User: Here is a DUF2226 domain-containing protein from Stygiolobus, my target: MVELKNDERIFRFVMKFIELREKLGDNLIKVTLEENKNEIVVYVRDKVDFTIDSVKFKSIKEELKEKLTQINGVRKVIFEENKVKVFVDKIYPELFETVSVTVYEIGKEFGEEIEWEIEEIT

And the starting nanobody: QVQLQESGGGLVQAGGSLRLSCAASGTFFFKLTEGWYRQAPGKERELVASIIIGNKINYADSVKGRFTISRDNAKNTVYLQMNSLKPEDTAVYYCAVEVIKNDDFLDMERYWGQGTQVTVSS

Here is the predicted structure of the unmutated complex.
Amino acid sequence: MVELKNDERIFRFVMKFIELREKLGDNLIKVTLEENKNEIVVYVRDKVDFTIDSVKFKSIKEELKEKLTQINGVRKVIFEENKVKVFVDKIYPELFETVSVTVYEIGKEFGEEIEWEIEEIT
Amino acid sequence: QVQLQESGGGLVQAGGSLRLSCAASGTFFFKLTEGWYRQAPGKERELVASIIIGNKINYADSVKGRFTISRDNAKNTVYLQMNSLKPEDTAVYYCAVEVIKNDDFLDMERYWGQGTQVTVSS
């Protein structure tokens, strides 16, 4: 009984993964199962414009933009092909550290190494 | 943790061939995807070829008919046979796997190799 429920749980996850891979392609970064909510969290690069039942999407670019723009002194966040650029009023050690920690923590959550740089607005 | 080791890169003249290998080690419950990606300087990392659970194989349009992905389950190794190489194929090639780490938590995580340089001269 317990083994049968485990096999069914694994089978459903695998079938859902196959569906997600087909719909998302390279946009798919990571998939986790939130057991308490019977909900799958799907981590993507760019936000999606569709929904899937019992699936919550998190976008690395949207999280970076949201979290970084909330930092006092950050004015603009731009995504280039292989990095994120953070534009600030003035670079000082505390601001640099806060940006660095924010980028690191999002990268750790998504399982991605994020290239970034910081520049002063001219 | 899962570790990936690429080998087989190098310098080759246009029209030549190379065979990349990616040996996987470490612990995991099962594999969902095995694949090869490439990244040219200043460009985003792009999928070259993948094997998805259920034995579905995908290729980027730019390599179809020239590249072949395969695996040796006994050696836990994935190969990329690259024929009819062009200067446009010059990039760092990364292998990647997407795995379920353990059966307690059905989470997909992606692991990358360190990359191997492929340079195709005209």

How does it sit?

Expert: Every structure and binding outcome here is a computed prediction, not a measurement. Numbering is sequential along each chain. CDR1 and CDR2 cover a helical target face bearing I10, V14, F17, I18 and R21. CDR3 reaches across target F13 to the strand spanning I29 to L33.

User: Binder D103 makes a backbone hydrogen bond to target R9, while D107 touches target T32 and bonds to L33's backbone. Does D103A with D107K enhance affinity?

Expert: Yes, predicted affinity is enhanced, and this becomes the working design. A103 keeps the bond, which needs no side chain, and K107 retains only the T32 contact. The contacts don't explain the gain.

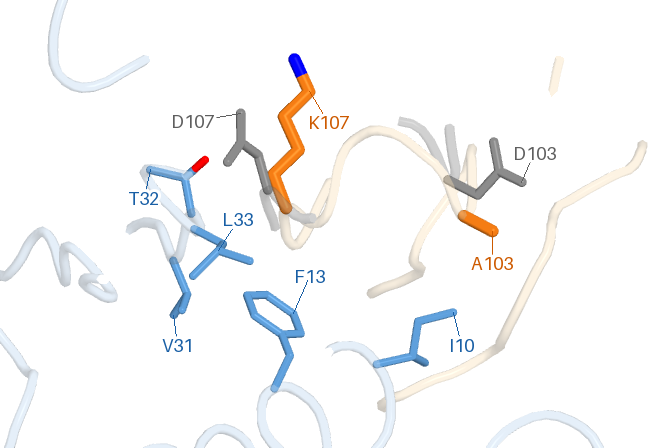
D103A and D107K near target I10, F13 and V31 to L33, with old side chains gray, new ones orange and target residues blue. Here and below, any dashes link polar atoms that lie close in one sampled model; the discussion ignores those that don't recur across predictions.

User: Binder E98 forms a salt bridge with target R21, and E109 has no steady partner. Do E98Y and E109Y push affinity up or down?

Expert: Far down, by prediction. No reliable pose emerges. Losing the salt bridge may go uncompensated in this setting.

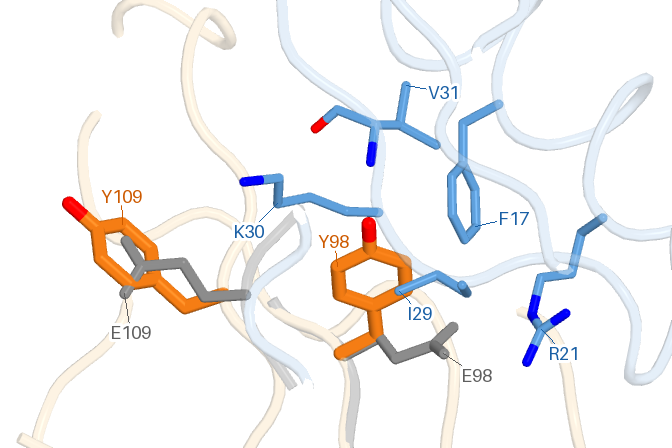
E98Y and E109Y overlaid on the earlier pose, near target F17, R21 and K30.

User: Characterise that pair, E98Y and E109Y, plus T33F. Binder T33 grazes target F17 and R21.

Expert: Predicted binding is greatly impaired, and placement is uncertain. The extra ring alone doesn't rescue the tyrosines.

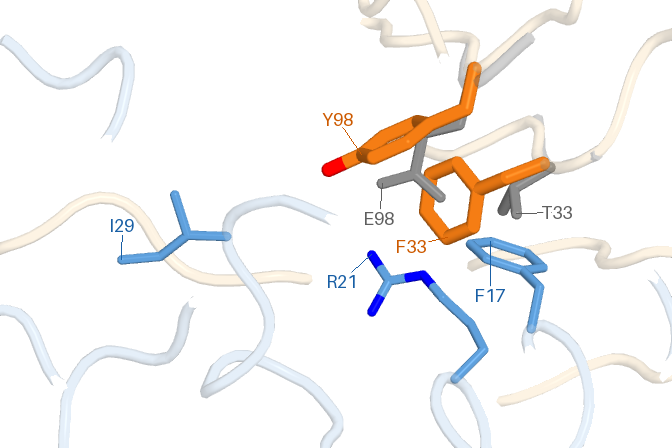
E98Y and T33F overlaid on the earlier pose, near target F17, R21 and I29.

User: Binder K56 brushes target E22, K107 touches target T32, and R110 bonds to target L28's backbone near R21. Does a K56Y, K107W, R110W design bind less well?

Expert: Yes, far less well in the model, with no dependable pose. Three bulky rings may be hard to fit, and tryptophan may forfeit arginine's hydrogen bond.

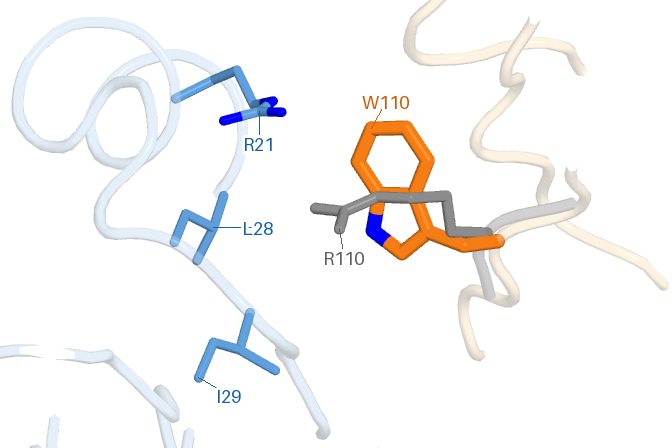
R110W overlaid on the earlier pose, near target R21, L28 and I29.

User: Do T33D, E98I and K107F enhance affinity? The old residues meet target F17, R21 and T32.

Expert: No, predicted affinity is sharply diminished, and the pose is unresolved. Isoleucine cannot pair with target R21, and aspartate may be poorly suited beside nonpolar F17.

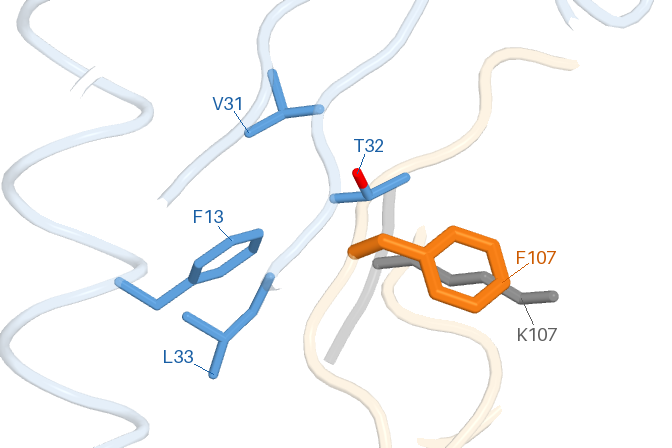
K107F near target F13, V31, T32 and L33.

User: Binder L32 rests on target V14 and F17, and I53 on target V14 and I18. Which way do L32M and I53V move affinity, with E98N at the salt bridge?

Expert: Steeply down, as computed, without a trustworthy pose. Reshaping two helix contacts while removing a charge pair may be too disruptive.

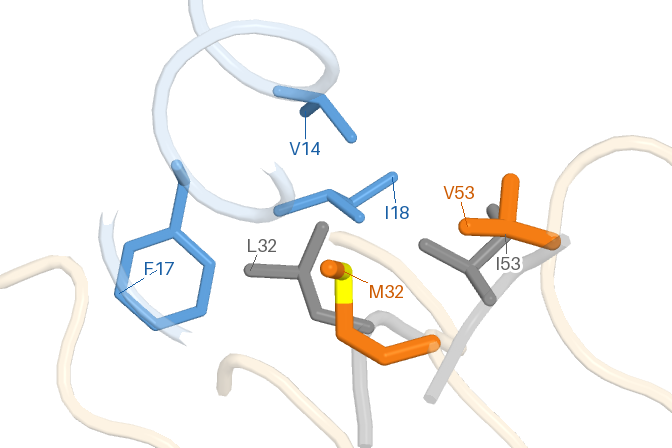
L32M and I53V near target V14, F17 and I18.

User: Characterise L32F, E98F and R110Q, at positions touching target V14, F17, R21 and L28.

Expert: Modelled binding is severely impaired. Placement is unclear, but the rings might crowd the helix while the salt bridge disappears.

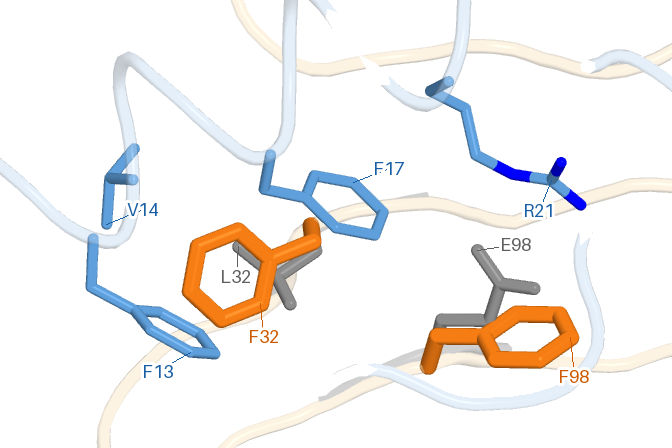
L32F and E98F overlaid on the earlier pose, near target F13, V14, F17 and R21.

User: Binder F30 lies against target V14, and I100 against target F13. Do F30W and I100M weaken binding?

Expert: Yes, a large loss is predicted, with no settled pose. Both swaps stay hydrophobic, so shape may matter at one or both sites.

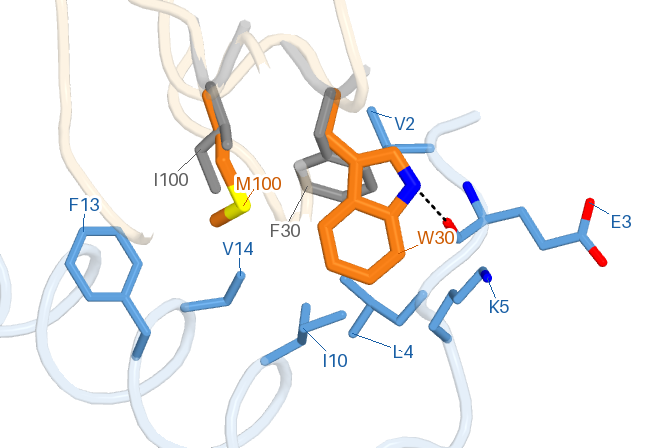
F30W and I100M near target L4, I10, F13 and V14.

User: Do T33F, I100L and K107E enhance affinity? The old residues respectively skim target F17 and R21, touch F13, and touch T32.

Expert: Yes, predicted affinity rises, and all three enter the working design. F33 lies against target F17 and R21, L100 keeps F13, and E107 touches K30 as well as T32. Binder L106 gains a backbone hydrogen bond to target T32. The ring plausibly fills spare room and glutamate may suit the nearby lysine, though no swap is isolated.

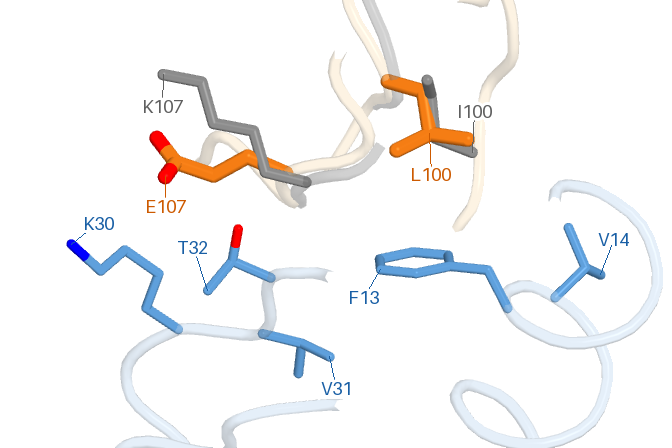
K107E and I100L near target F13, K30 and T32.

User: Binder F29 touches target I10, F33 covers target F17 and R21, and I52 meets target I18 and R21. Is affinity up or down with F29H, F33L and I52K?

Expert: Far down in the prediction, with no credible pose. Lysine may repel target R21, while the other swaps reduce nonpolar cover.

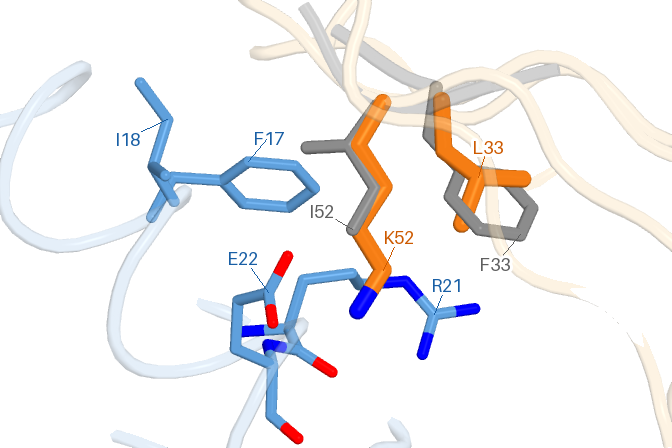
I52K and F33L overlaid on the earlier pose, near target F17, I18, R21 and E22.

User: Characterise F29Y, L32G and L100Y, whose current residues touch target I10, F17 and F13 respectively.

Expert: Expected binding is greatly impaired, and the new contacts are uncertain. Glycine probably leaves a gap over target F17, and tyrosine may be too large beside F13.

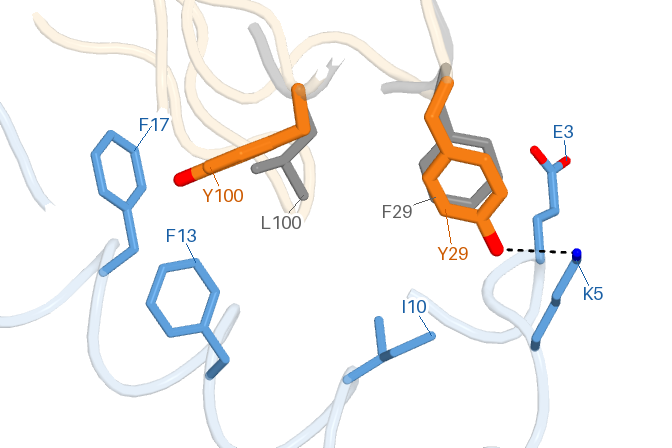
F29Y and L100Y near target I10, F13 and F17.

User: Binder L32 touches target F17, L106 nestles among target R9, I10, F13 and L33, and M108 meets target F17, K30 and V31. Do L32V, L106P and M108E enhance affinity?

Expert: No, computed affinity drops sharply, without a reliable pose. Binder positions 106 and 108 also make backbone bonds to the target strand. Proline might strain that pairing, and glutamate would bring charge into a largely nonpolar site.

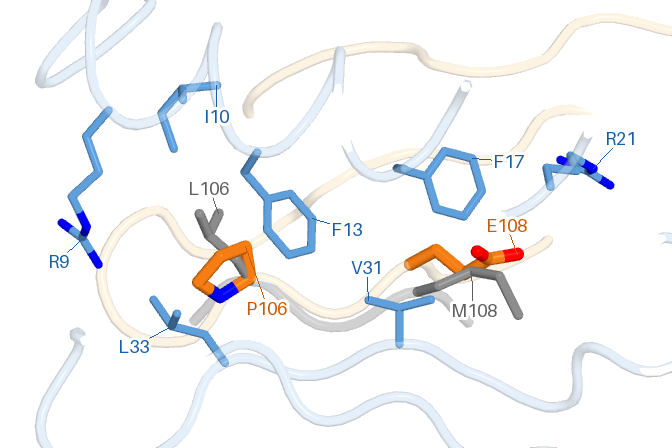
M108E and L106P near target I10, F13, F17, V31 and L33.

User: Which way do F29L and L106D push affinity? Both old residues touch target I10, with L106 in that same pocket.

Expert: Far down, the model suggests, and placement is unresolved. Burying aspartate among hydrophobic groups is a likely cost, though F29L may contribute.

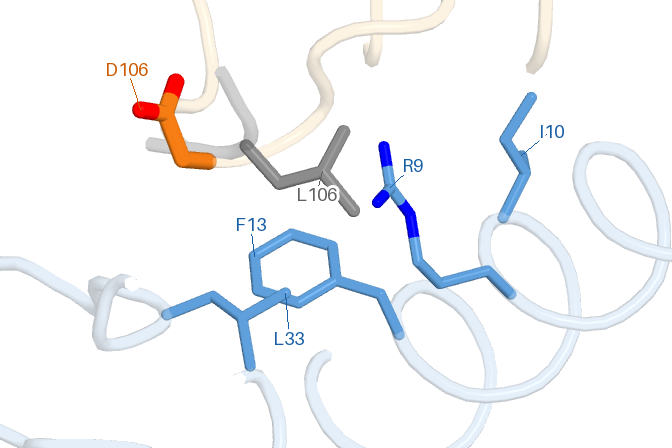
L106D near target R9, I10, F13 and L33.

User: Characterise F29H and L106P at those sites, together with K56I. Binder K56 currently forms a salt bridge with target E22.

Expert: Predicted binding is impaired. H29 has no steady contact, and I56 trades the bridge for target I18. P106 keeps target I10, F13 and L33, including the L33 backbone bond, but loses R9 and the T32 bond. These losses probably outweigh binder L100's added contact with target I10.

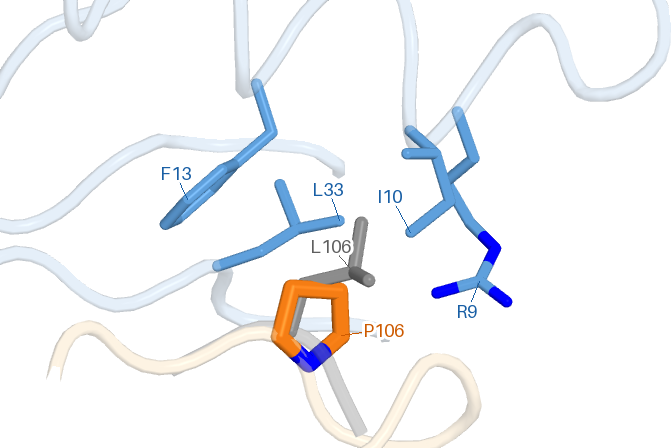
L106P near target R9, I10, F13 and L33.

User: Binder F30 covers target L4 and V14, and L32 touches target F17. Does F30A with L32I bind less well?

Expert: Yes, much less well by prediction. A30 disengages, I32 meets target V14, and the pose shifts. Despite new contacts elsewhere, binder F33 loses target F17, while binder Y37 and I52 lose target R21. The original pair may hold the nanobody in register on the helix.

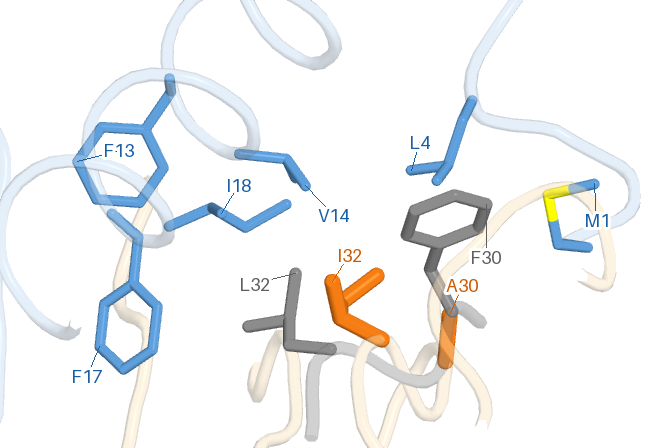
L32I and F30A near target L4, V14 and F17.

User: Binder E98 pairs with target R21, M108 touches target F17, K30 and V31, and E109 lacks a steady contact. Do E98Y, M108I and E109Y enhance affinity?

Expert: Yes, predicted affinity is enhanced, and the swaps are kept. Y98 lies against target F17, R21 and L28 and bonds to L28's backbone. I108 touches target F13 and F17, preserving the V31 backbone bond, and Y109 reaches target K30. Binder Y37 gains a bond to target D26, while the F29 and K56 contacts and L106's bond to target T32 lapse.

The same tyrosines fare poorly in earlier designs, even with F33. Perhaps I108 makes room for Y98, but binder L100 and E107 also differ from those designs.

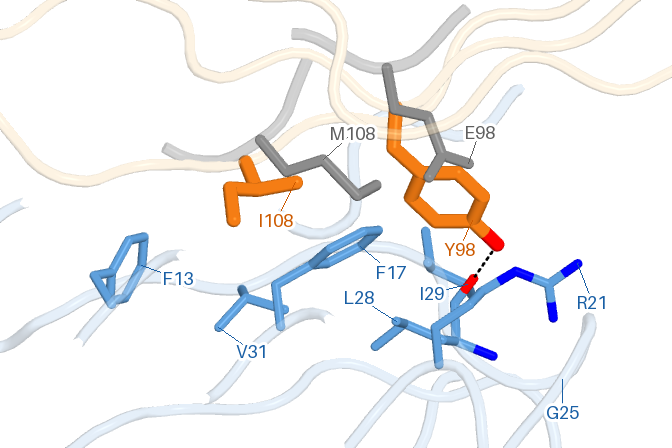
M108I and E98Y near target F13, F17, R21, L28 and V31.

User: Which design is best overall?

Expert: That one, predicted to bind far better than the start, with a confidently modelled interface. It carries T33F, E98Y, I100L, D103A, D107E, M108I and E109Y: QVQLQESGGGLVQAGGSLRLSCAASGTFFFKLFEGWYRQAPGKERELVASIIIGNKINYADSVKGRFTISRDNAKNTVYLQMNSLKPEDTAVYYCAVYVLKNADFLEIYRYWGQGTQVTVSS

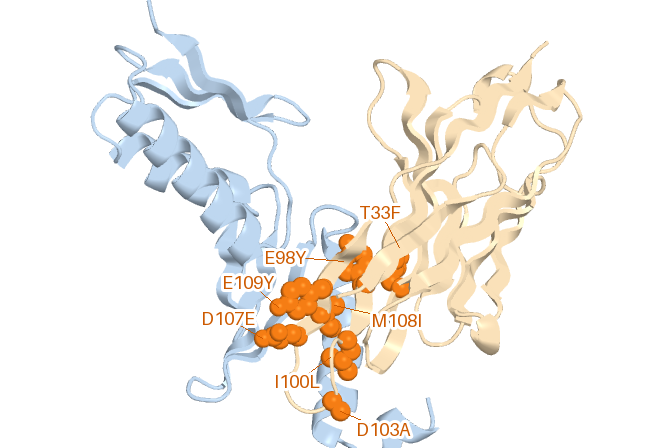
The final complex, with the target pale blue, the binder pale orange and changed side chains as orange spheres.

User: What does this target want from a binder?

Expert: The predictions favor hydrophobic cover over target F13, V14, F17 and I18, supplied by binder L32, I52, I53, L100 and I108, with F30 near target L4. They favor aromatic F33 and Y98 against target F17 and R21, although Y98 succeeds only alongside L100, E107 and I108. Along the strand, they favor nonpolar side chains at binder 106 and 108, with backbones bonded to target L33 and V31, and R110 bonding to the neighboring loop.

They disfavor designs that put charge at binder 52, 106 or 108, proline at 106, or tiny residues at 30 or 32. Because the swaps come in groups, these preferences apply most safely to combinations.